# Fitting an antibody to a Lactobacillaceae minor capsid protein

How does an antibody grip a surface where several residues have no side chain? This site on a Lactobacillaceae minor capsid protein mixes glycines with hydrophobic patches, polar amides and charges of both signs, spread over helices and loops.

Target: MDLDVQLCNFIRGLGGDAANCGLGFVPANGQLSLQMDPGSKATQTYFNGNQDMAMNFELSLNSDSYKTARDTLNPIADALTNLEELNSADGSFDFDHIEIAGMPFNQLIDNIGNVYWITNFIAYVTKNN

Starting antibody Fv: VH: EVKLVESGGGLVKPGGSLKLSCAASGFTISKYIMSWVRQTPEKRLEWVVSIYYGGDTSYLDSVKGRFTVSRDNARNILYLQMTSLRSEDTAMYFCARIGGPYTGNFTGMDVWGAGTSVTVSS VL: DVLMTQTPLSLPVSLGDQASISCRSSQTLQLSPGLNLLDWFLQKPGQSPKLLIYKASNRASGVPDRFSGSGSGTDFTLKISRVEAEDLGVYYCFQSRSVPWTFGGGTKLEIK

Predicted complex (target, then binder):
Amino acid sequence: MDLDVQLCNFIRGLGGDAANCGLGFVPANGQLSLQMDPGSKATQTYFNGNQDMAMNFELSLNSDSYKTARDTLNPIADALTNLEELNSADGSFDFDHIEIAGMPFNQLIDNIGNVYWITNFIAYVTKNN
Amino acid sequence: EVKLVESGGGLVKPGGSLKLSCAASGFTISKYIMSWVRQTPEKRLEWVVSIYYGGDTSYLDSVKGRFTVSRDNARNILYLQMTSLRSEDTAMYFCARIGGPYTGNFTGMDVWGAGTSVTVSS
Amino acid sequence: DVLMTQTPLSLPVSLGDQASISCRSSQTLQLSPGLNLLDWFLQKPGQSPKLLIYKASNRASGVPDRFSGSGSGTDFTLKISRVEAEDLGVYYCFQSRSVPWTFGGGTKLEIK
Repeated sequence: MDLDVQLCNFIRGLGGDAANCGLGFVPANGQLSLQMDPGSKATQTYFNGNQDMAMNFELSLNSDSYKTARDTLNPIADALTNLEELNSADGSFDFDHIEIAGMPFNQLIDNIGNVYWITNFIAYVTKNN
Repeated sequence: EVKLVESGGGLVKPGGSLKLSCAASGFTISKYIMSWVRQTPEKRLEWVVSIYYGGDTSYLDSVKGRFTVSRDNARNILYLQMTSLRSEDTAMYFCARIGGPYTGNFTGMDVWGAGTSVTVSS
Repeated sequence: DVLMTQTPLSLPVSLGDQASISCRSSQTLQLSPGLNLLDWFLQKPGQSPKLLIYKASNRASGVPDRFSGSGSGTDFTLKISRVEAEDLGVYYCFQSRSVPWTFGGGTKLEIK
């Protein structure tokens, strides 16, 4: 299922600070990355074997600036919540919508003092089997 | 039937200004990432600017503050306003589309215009 | 900035030969496993560039199957299995993984 690739492409296509968004890696200083979280779940299974899925994602920015985090993450979160259509390249999913999971973004500091700003969101899709 | 046609190039003095136009047909420019790419007299290709489908932009550092990309979605035209032109800006300027609409899979710069020539000379 | 280095700068071939062009990047072009944001263009004399290959290995619409792209990370190759006269021109690699987007310096394919 290419949902993570298509979401990353959408984010990169917003431009500005989003243009260099990575996929699946912890971001280096000044970088933004999208990751699919464990714990995505089927919410319903249909007779044809298709499944409605709630897919958990994390968008993280490595920066020590709250202003940079706000000015980078909030526009992306707004664009994601307004996204009405997203097409799979291989037909593996049908997109429904995105909801922000909890707070708009949170700060995290790792064991060596790197500062991350994190937006969690849920993408609701039908997985085609 | 998908086409891009550039115009507005010419000869200008250093410090001068030009506005390039790129007329698009066969597709809606606001659904795609659109770019300007230039080719220097030495045949080096250089990405200049992209305008993303939400209207945000990315510029080559050497043109920031001097060049402004914009689009007229109703007329389906991409523009490049160039100011404070330098001899280093002398190039053939191409308009290009990044294939795949914002809701689809990107396929690279799949449509290019024929280009418009800009010469910056004393 | 991502530096793109093409080799060779000039590639003389006979018609029907296999041709191979290398592109190396100073940073990884991988977005995810199996997905590299590296494209190839052909520019014939007096023309604008035309897309040949996108995402390292996918042929653009209308591109003959004698063109193939391969590689990952920082090392990429374009191959032409049997060179035809219409293949003359300058080949450029291009990365869109990181802004600023950058082109290689070009490889001129010359017949005879």

All complexes here are computer models, and the binding outcomes are predictions drawn from them rather than measurements. Numbering is sequential along each chain. Antibody residues are marked heavy or light; all others belong to the target. Each candidate is built on, and compared with, the best design so far: the incumbent.

## 1. Light S96T

Light S96T, in CDR-L3, is predicted to leave binding about the same. This position hydrogen-bonds to Arg12 through its backbone, which threonine does equally well. Light Val99 loses its packing against Asn20, and the starting design stays.

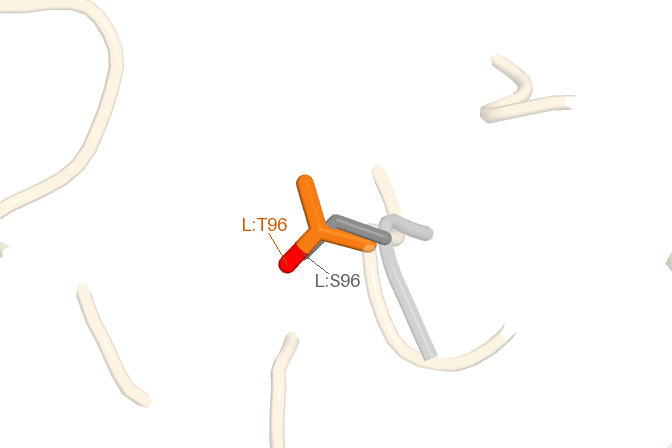
Light S96T has no target residue near enough to draw; close-ups show old side chains in gray, new ones in orange and target residues in blue. Dashes in these pictures mark polar contacts in a single prediction; the text goes by what most predictions agree on, which may be fewer bonds.

## 2. Heavy D56W

Heavy D56W, in CDR-H2, is predicted to diminish binding. Aspartate rests against Gly15, while tryptophan also reaches Leu14 and Pro75. However, heavy Thr103 loses a hydrogen bond to Asn87, so the bulky ring may disturb the fit elsewhere.

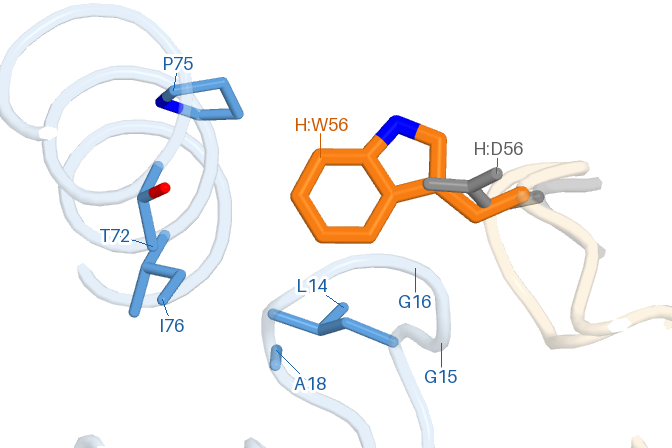
Heavy D56W with Leu14, Gly15 and Pro75.

## 3. Light L37I

With light L37I, in CDR-L1, predicted binding hardly moves. Both isomers only graze Arg12, so relocating the branch probably matters little.

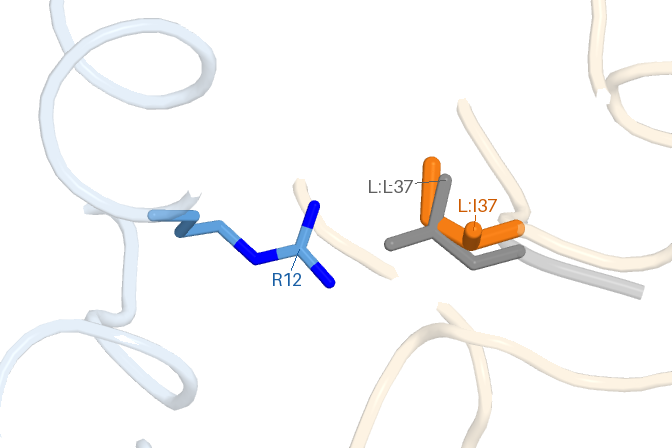
Light L37I beside Arg12.

## 4. Heavy T103S and light R97Y

Pairing heavy T103S in CDR-H3 with light R97Y in CDR-L3 makes no clear difference to predicted binding. Serine keeps threonine's contacts with Glu85 and Asn87 and adds a side-chain hydrogen bond to Asn87. Tyrosine preserves the backbone bond to Arg12 while removing a positive charge beside it. Both look chemically helpful, yet the incumbent stands.

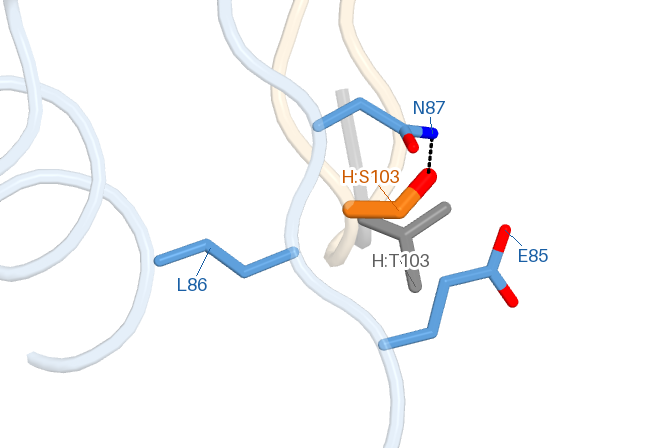
Heavy T103S with Glu85, Leu86 and Asn87.

## 5. Heavy Y53P and T103S

Heavy Y53P, in CDR-H2, together with heavy T103S is predicted to bind far more weakly. No reliable complex emerges. Serine was tolerated in candidate 4, so suspicion falls on proline, which removes the ring lying against Gly13 and constrains the backbone.

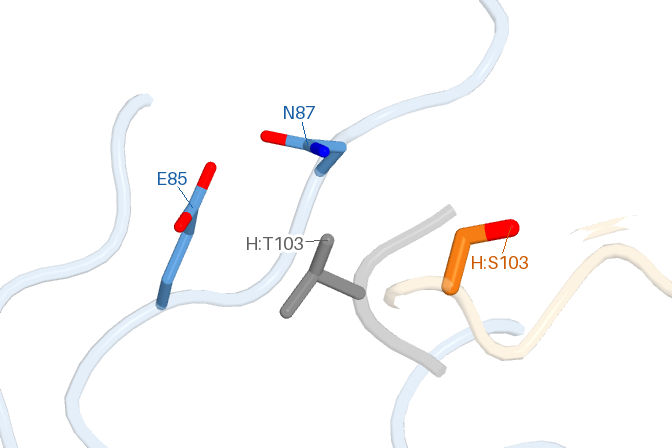
Heavy T103S with Glu85 and Asn87.

## 6. Light L31G and R97G

Light L31G, in CDR-L1, and light R97G are predicted to diminish binding sharply. The model cannot place this candidate with confidence. Light Leu31 had covered Cys8, Gly22 and Leu23, and light Arg97 had bonded to Arg12 through its backbone. Glycines may both empty the interface and loosen the loops.

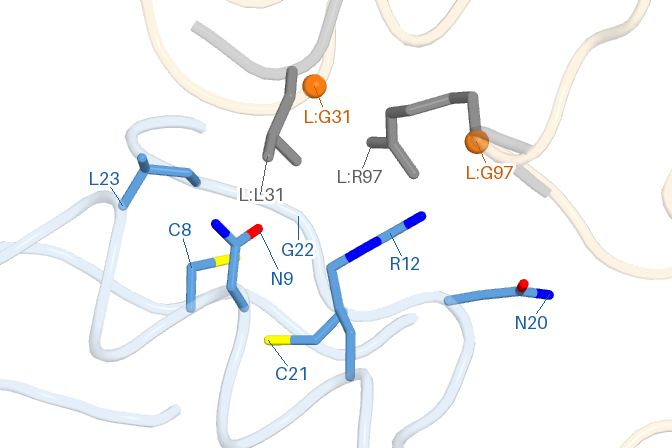
Light L31G and R97G, overlaid on the incumbent's pose, with Cys8, Arg12, Gly22 and Leu23.

## 7. Heavy T103F and light R97Y

Heavy T103F with light R97Y is predicted to boost binding, and this candidate becomes the incumbent. Phenylalanine lies against Glu85 and keeps the backbone-to-backbone bond with Asn87, though other hydrogen bonding there is lost. Heavy Tyr102 now meets Leu83, while light Val99 stops packing against Asn20.

Light Tyr97 again removes the charge near Arg12. Because candidate 4 differs only at heavy 103, the aromatic ring appears decisive, at least alongside that tyrosine.

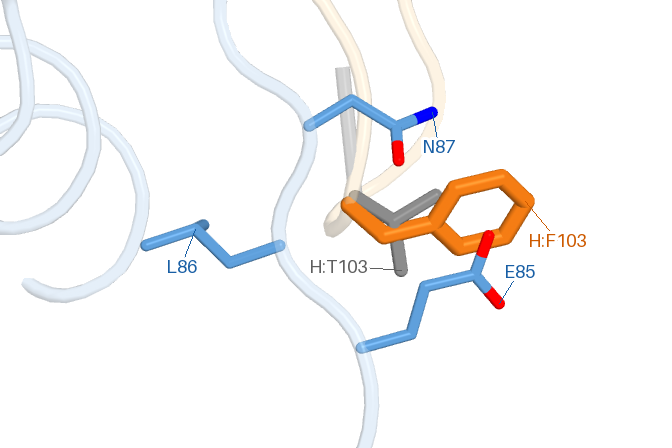
Heavy T103F with Glu85, Leu86 and Asn87.

## 8. Heavy Y52P and light Y97R

The candidate carrying heavy Y52P, in CDR-H2, and light Y97R is predicted to bind more weakly. Tyrosine spans Gly13, Leu14 and Gly15; proline misses Gly13, and heavy Asp56 loses Gly15. The returning arginine bonds to the Asn20 backbone but brings positive charge back beside Arg12. Either change could be responsible.

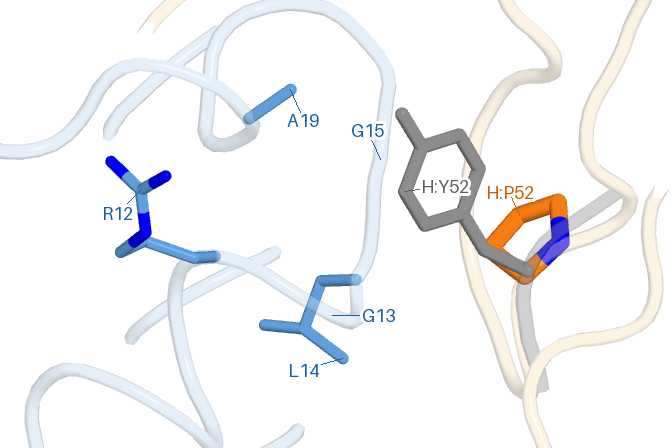
Heavy Y52P with Gly13, Leu14 and Gly15.

## 9. Light L31M and S98Y

Light L31M plus light S98Y, in CDR-L3, is predicted to diminish binding greatly. Methionine keeps Cys8 and Leu23 but loses Gly22. Where serine skimmed Arg12 and Asn20, tyrosine reaches Pro27 and Ala28, and light Tyr97 now leans on Arg12. These contacts do not explain so large a drop.

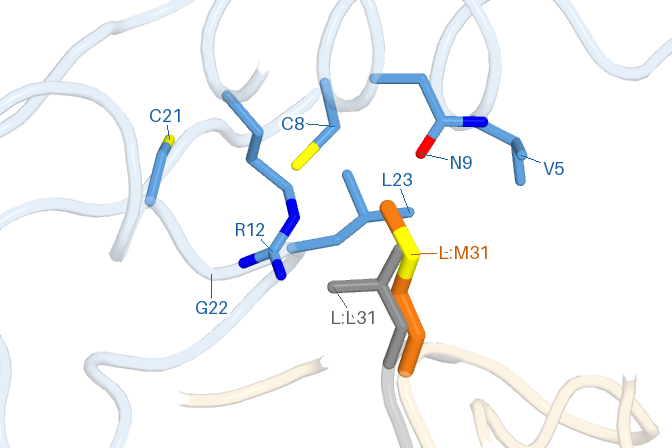
Light L31M with Cys8, Gly22 and Leu23.

## 10. Heavy N105Y and light V99T

Weaker binding is predicted for heavy N105Y, in CDR-H3, with light V99T, in CDR-L3. Tyrosine retains Ala89 but lacks the hydrogen bond that asparagine makes to Gln6 in this incumbent. Threonine adds a bond to Asn20, and heavy Gly104 gains one to Asn9. Meanwhile heavy Tyr102 leaves Phe10 and Leu83, suggesting that CDR-H3 shifts at the expense of hydrophobic packing.

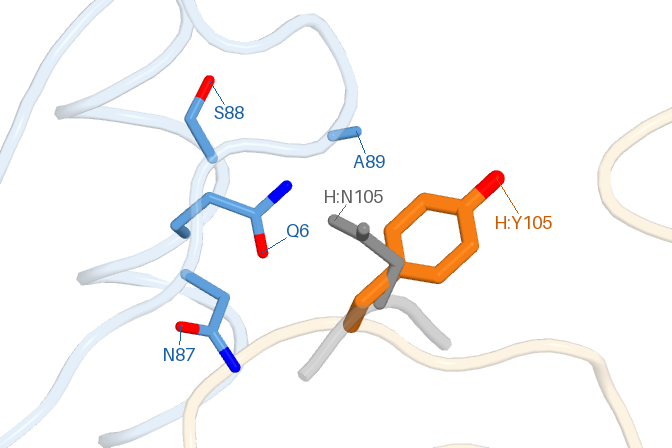
Heavy N105Y with Gln6 and Ala89.

## 11. Heavy Y52K and N105F

Combining heavy Y52K and N105F is predicted to diminish binding severely. The resulting pose is too uncertain to interpret. Flexible, charged lysine plausibly makes a poor cover for Gly13 through Gly15, and phenylalanine puts a ring beside Gln6 and Ala89 again; their effects cannot be separated.

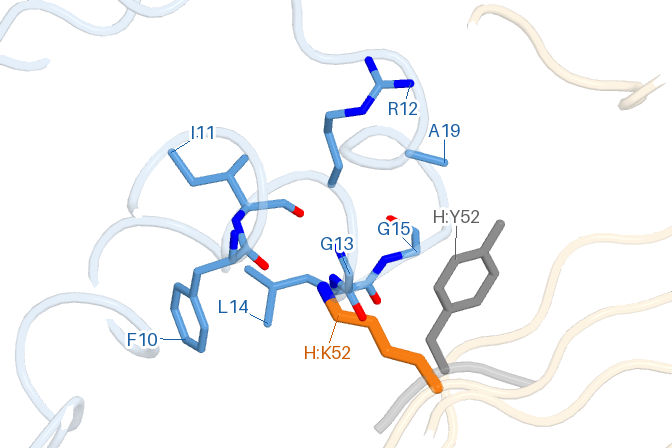
Heavy Y52K, overlaid on the incumbent's pose, with Gly13, Leu14 and Gly15.

## 12. Light L35N and S98M

Light L35N, in CDR-L1, with light S98M is predicted to bind more tightly, and both changes carry forward. Asparagine sits against Val5 as leucine did. Methionine settles onto Asn20, which serine only brushed. Its flexible chain may fill that space well, but neither change is tested alone.

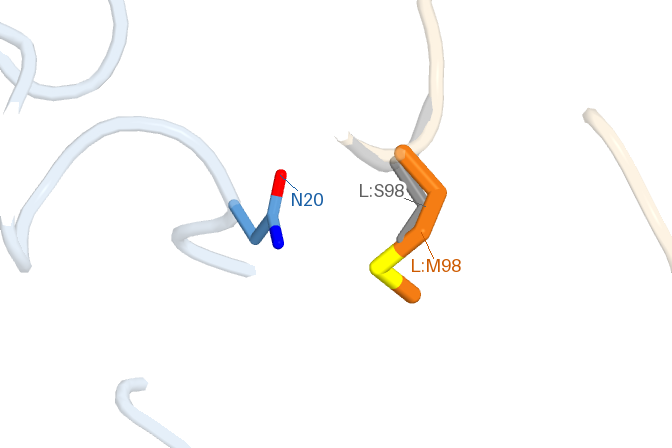
Light S98M beside Asn20.

## 13. Light V99T

On its own, light V99T leaves predicted binding essentially unchanged. The hydroxyl supplements the backbone bond to Asn20, while heavy Tyr52 gains Ala19 and heavy Asp56 gains Gly16. The new bond may merely replace one with water. Valine stays, and heavy N105Y becomes the likelier cause of candidate 10's decline.

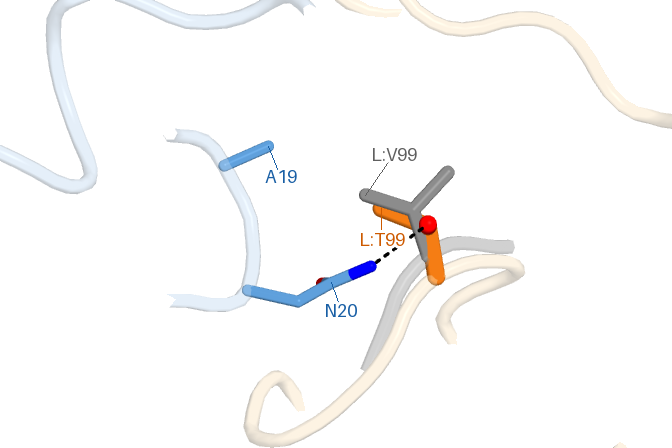
Light V99T with Ala19 and Asn20.

## 14. Heavy G54L

Heavy G54L, in CDR-H2, is predicted to boost binding, giving a new incumbent. Glycine made no lasting contact, whereas leucine nestles against Leu14; light Leu31 also gains Arg12. This lone change probably helps by burying hydrophobic surface next to the existing tyrosines.

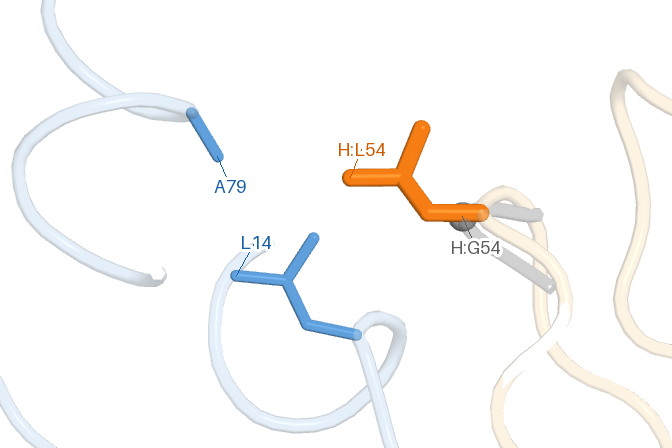
Heavy G54L with Leu14 and Ala79.

## 15. Heavy N105D and light P100L

Predicted binding holds steady with heavy N105D and light P100L, in CDR-L3. Aspartate keeps Ala89 and bonds to Gln6, which asparagine no longer does in this incumbent. Neither residue at light 100 consistently reaches the target. The changes are not kept.

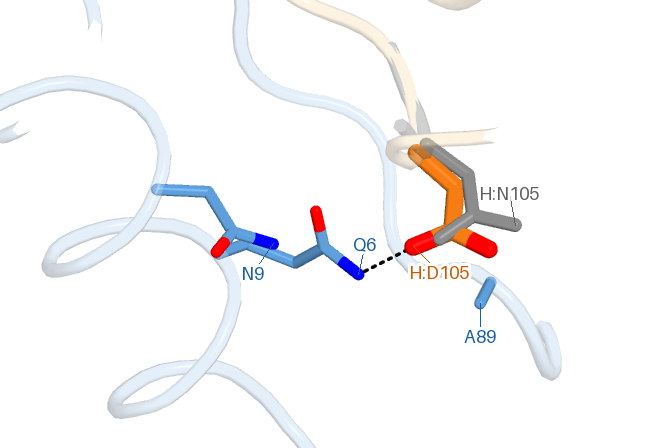
Heavy N105D with Gln6, Asn9 and Ala89.

## 16. Heavy Y52A and Y53D

With heavy Y52A and Y53D, the antibody is predicted to bind much more weakly. No dependable binding arrangement is found. Both rings covering Gly13 through Gly15 are gone, and heavy Tyr53's backbone bond to Gly13 may go too. Alanine and aspartate probably cannot replace such broad surfaces.

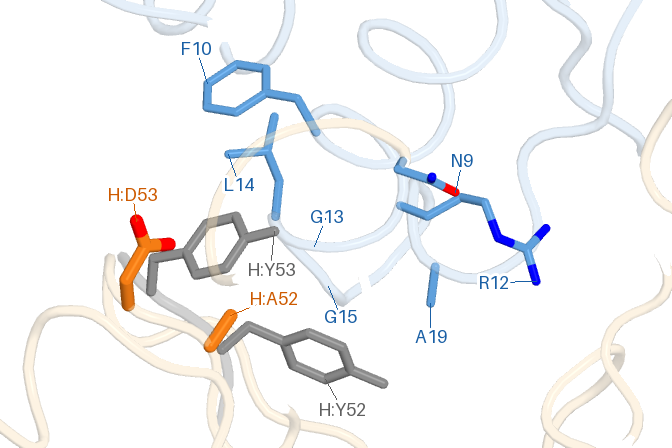
Heavy Y52A and Y53D, overlaid on the incumbent's pose, with Gly13, Leu14 and Gly15.

## 17. Heavy N105D and light S96T

Heavy N105D with light S96T is predicted to bind about as tightly as the incumbent, which remains. Aspartate again adds the Gln6 bond while touching Ala89, and threonine preserves the backbone bond to Arg12. The extra polar contact seems to be worth little.

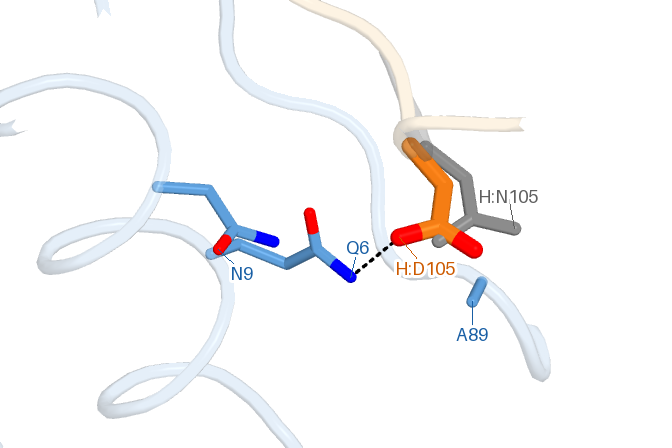
Heavy N105D beside Gln6, Asn9 and Ala89.

## What this target wants

Candidate 14 is the best design, with a confidently modelled interface and far tighter predicted binding than the start. It carries heavy G54L and T103F and light L35N, R97Y and S98M.

Final antibody Fv: VH: EVKLVESGGGLVKPGGSLKLSCAASGFTISKYIMSWVRQTPEKRLEWVVSIYYLGDTSYLDSVKGRFTVSRDNARNILYLQMTSLRSEDTAMYFCARIGGPYFGNFTGMDVWGAGTSVTVSS VL: DVLMTQTPLSLPVSLGDQASISCRSSQTLQLSPGNNLLDWFLQKPGQSPKLLIYKASNRASGVPDRFSGSGSGTDFTLKISRVEAEDLGVYYCFQSYMVPWTFGGGTKLEIK

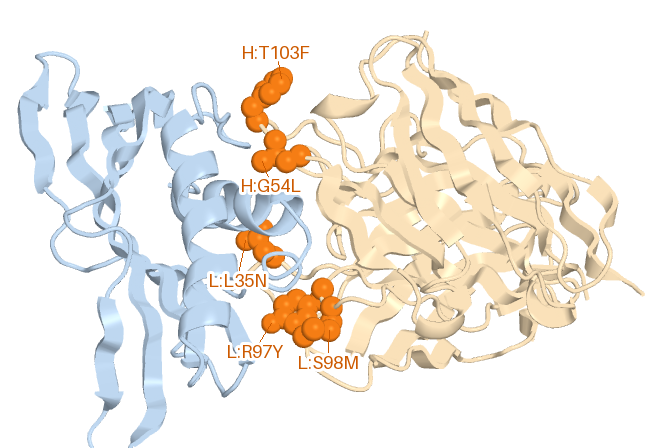
The final complex, with target in pale blue, antibody in pale orange and changed side chains as orange spheres.

The predictions favor covering Gly13 through Gly15 with tyrosines at heavy 52 and 53, supported by leucine at heavy 54 against Leu14. In CDR-H3, they favor phenylalanine at heavy 103 against Glu85 and a compact polar residue at heavy 105, with heavy Tyr102 resting on Phe10 and Leu83.

On the light chain, the favored design keeps Leu31 over the target's Cys8, Gly22 and Leu23. Light Asn35 and Met98 are supported as a pair, as is uncharged light Tyr97 with heavy Phe103. The backbone of CDR-L3 holds Arg12 and Asn20, and conservative swaps at light 96 and 99 are tolerated.

The predictions discourage tryptophan at heavy 56 and, less certainly because the changes came in pairs, replacing the CDR-H2 tyrosines or light Leu31, or placing aromatics at heavy 105 or light 98. Added side-chain hydrogen bonds bring no clear predicted gain here; well-placed nonpolar packing is the more promising route.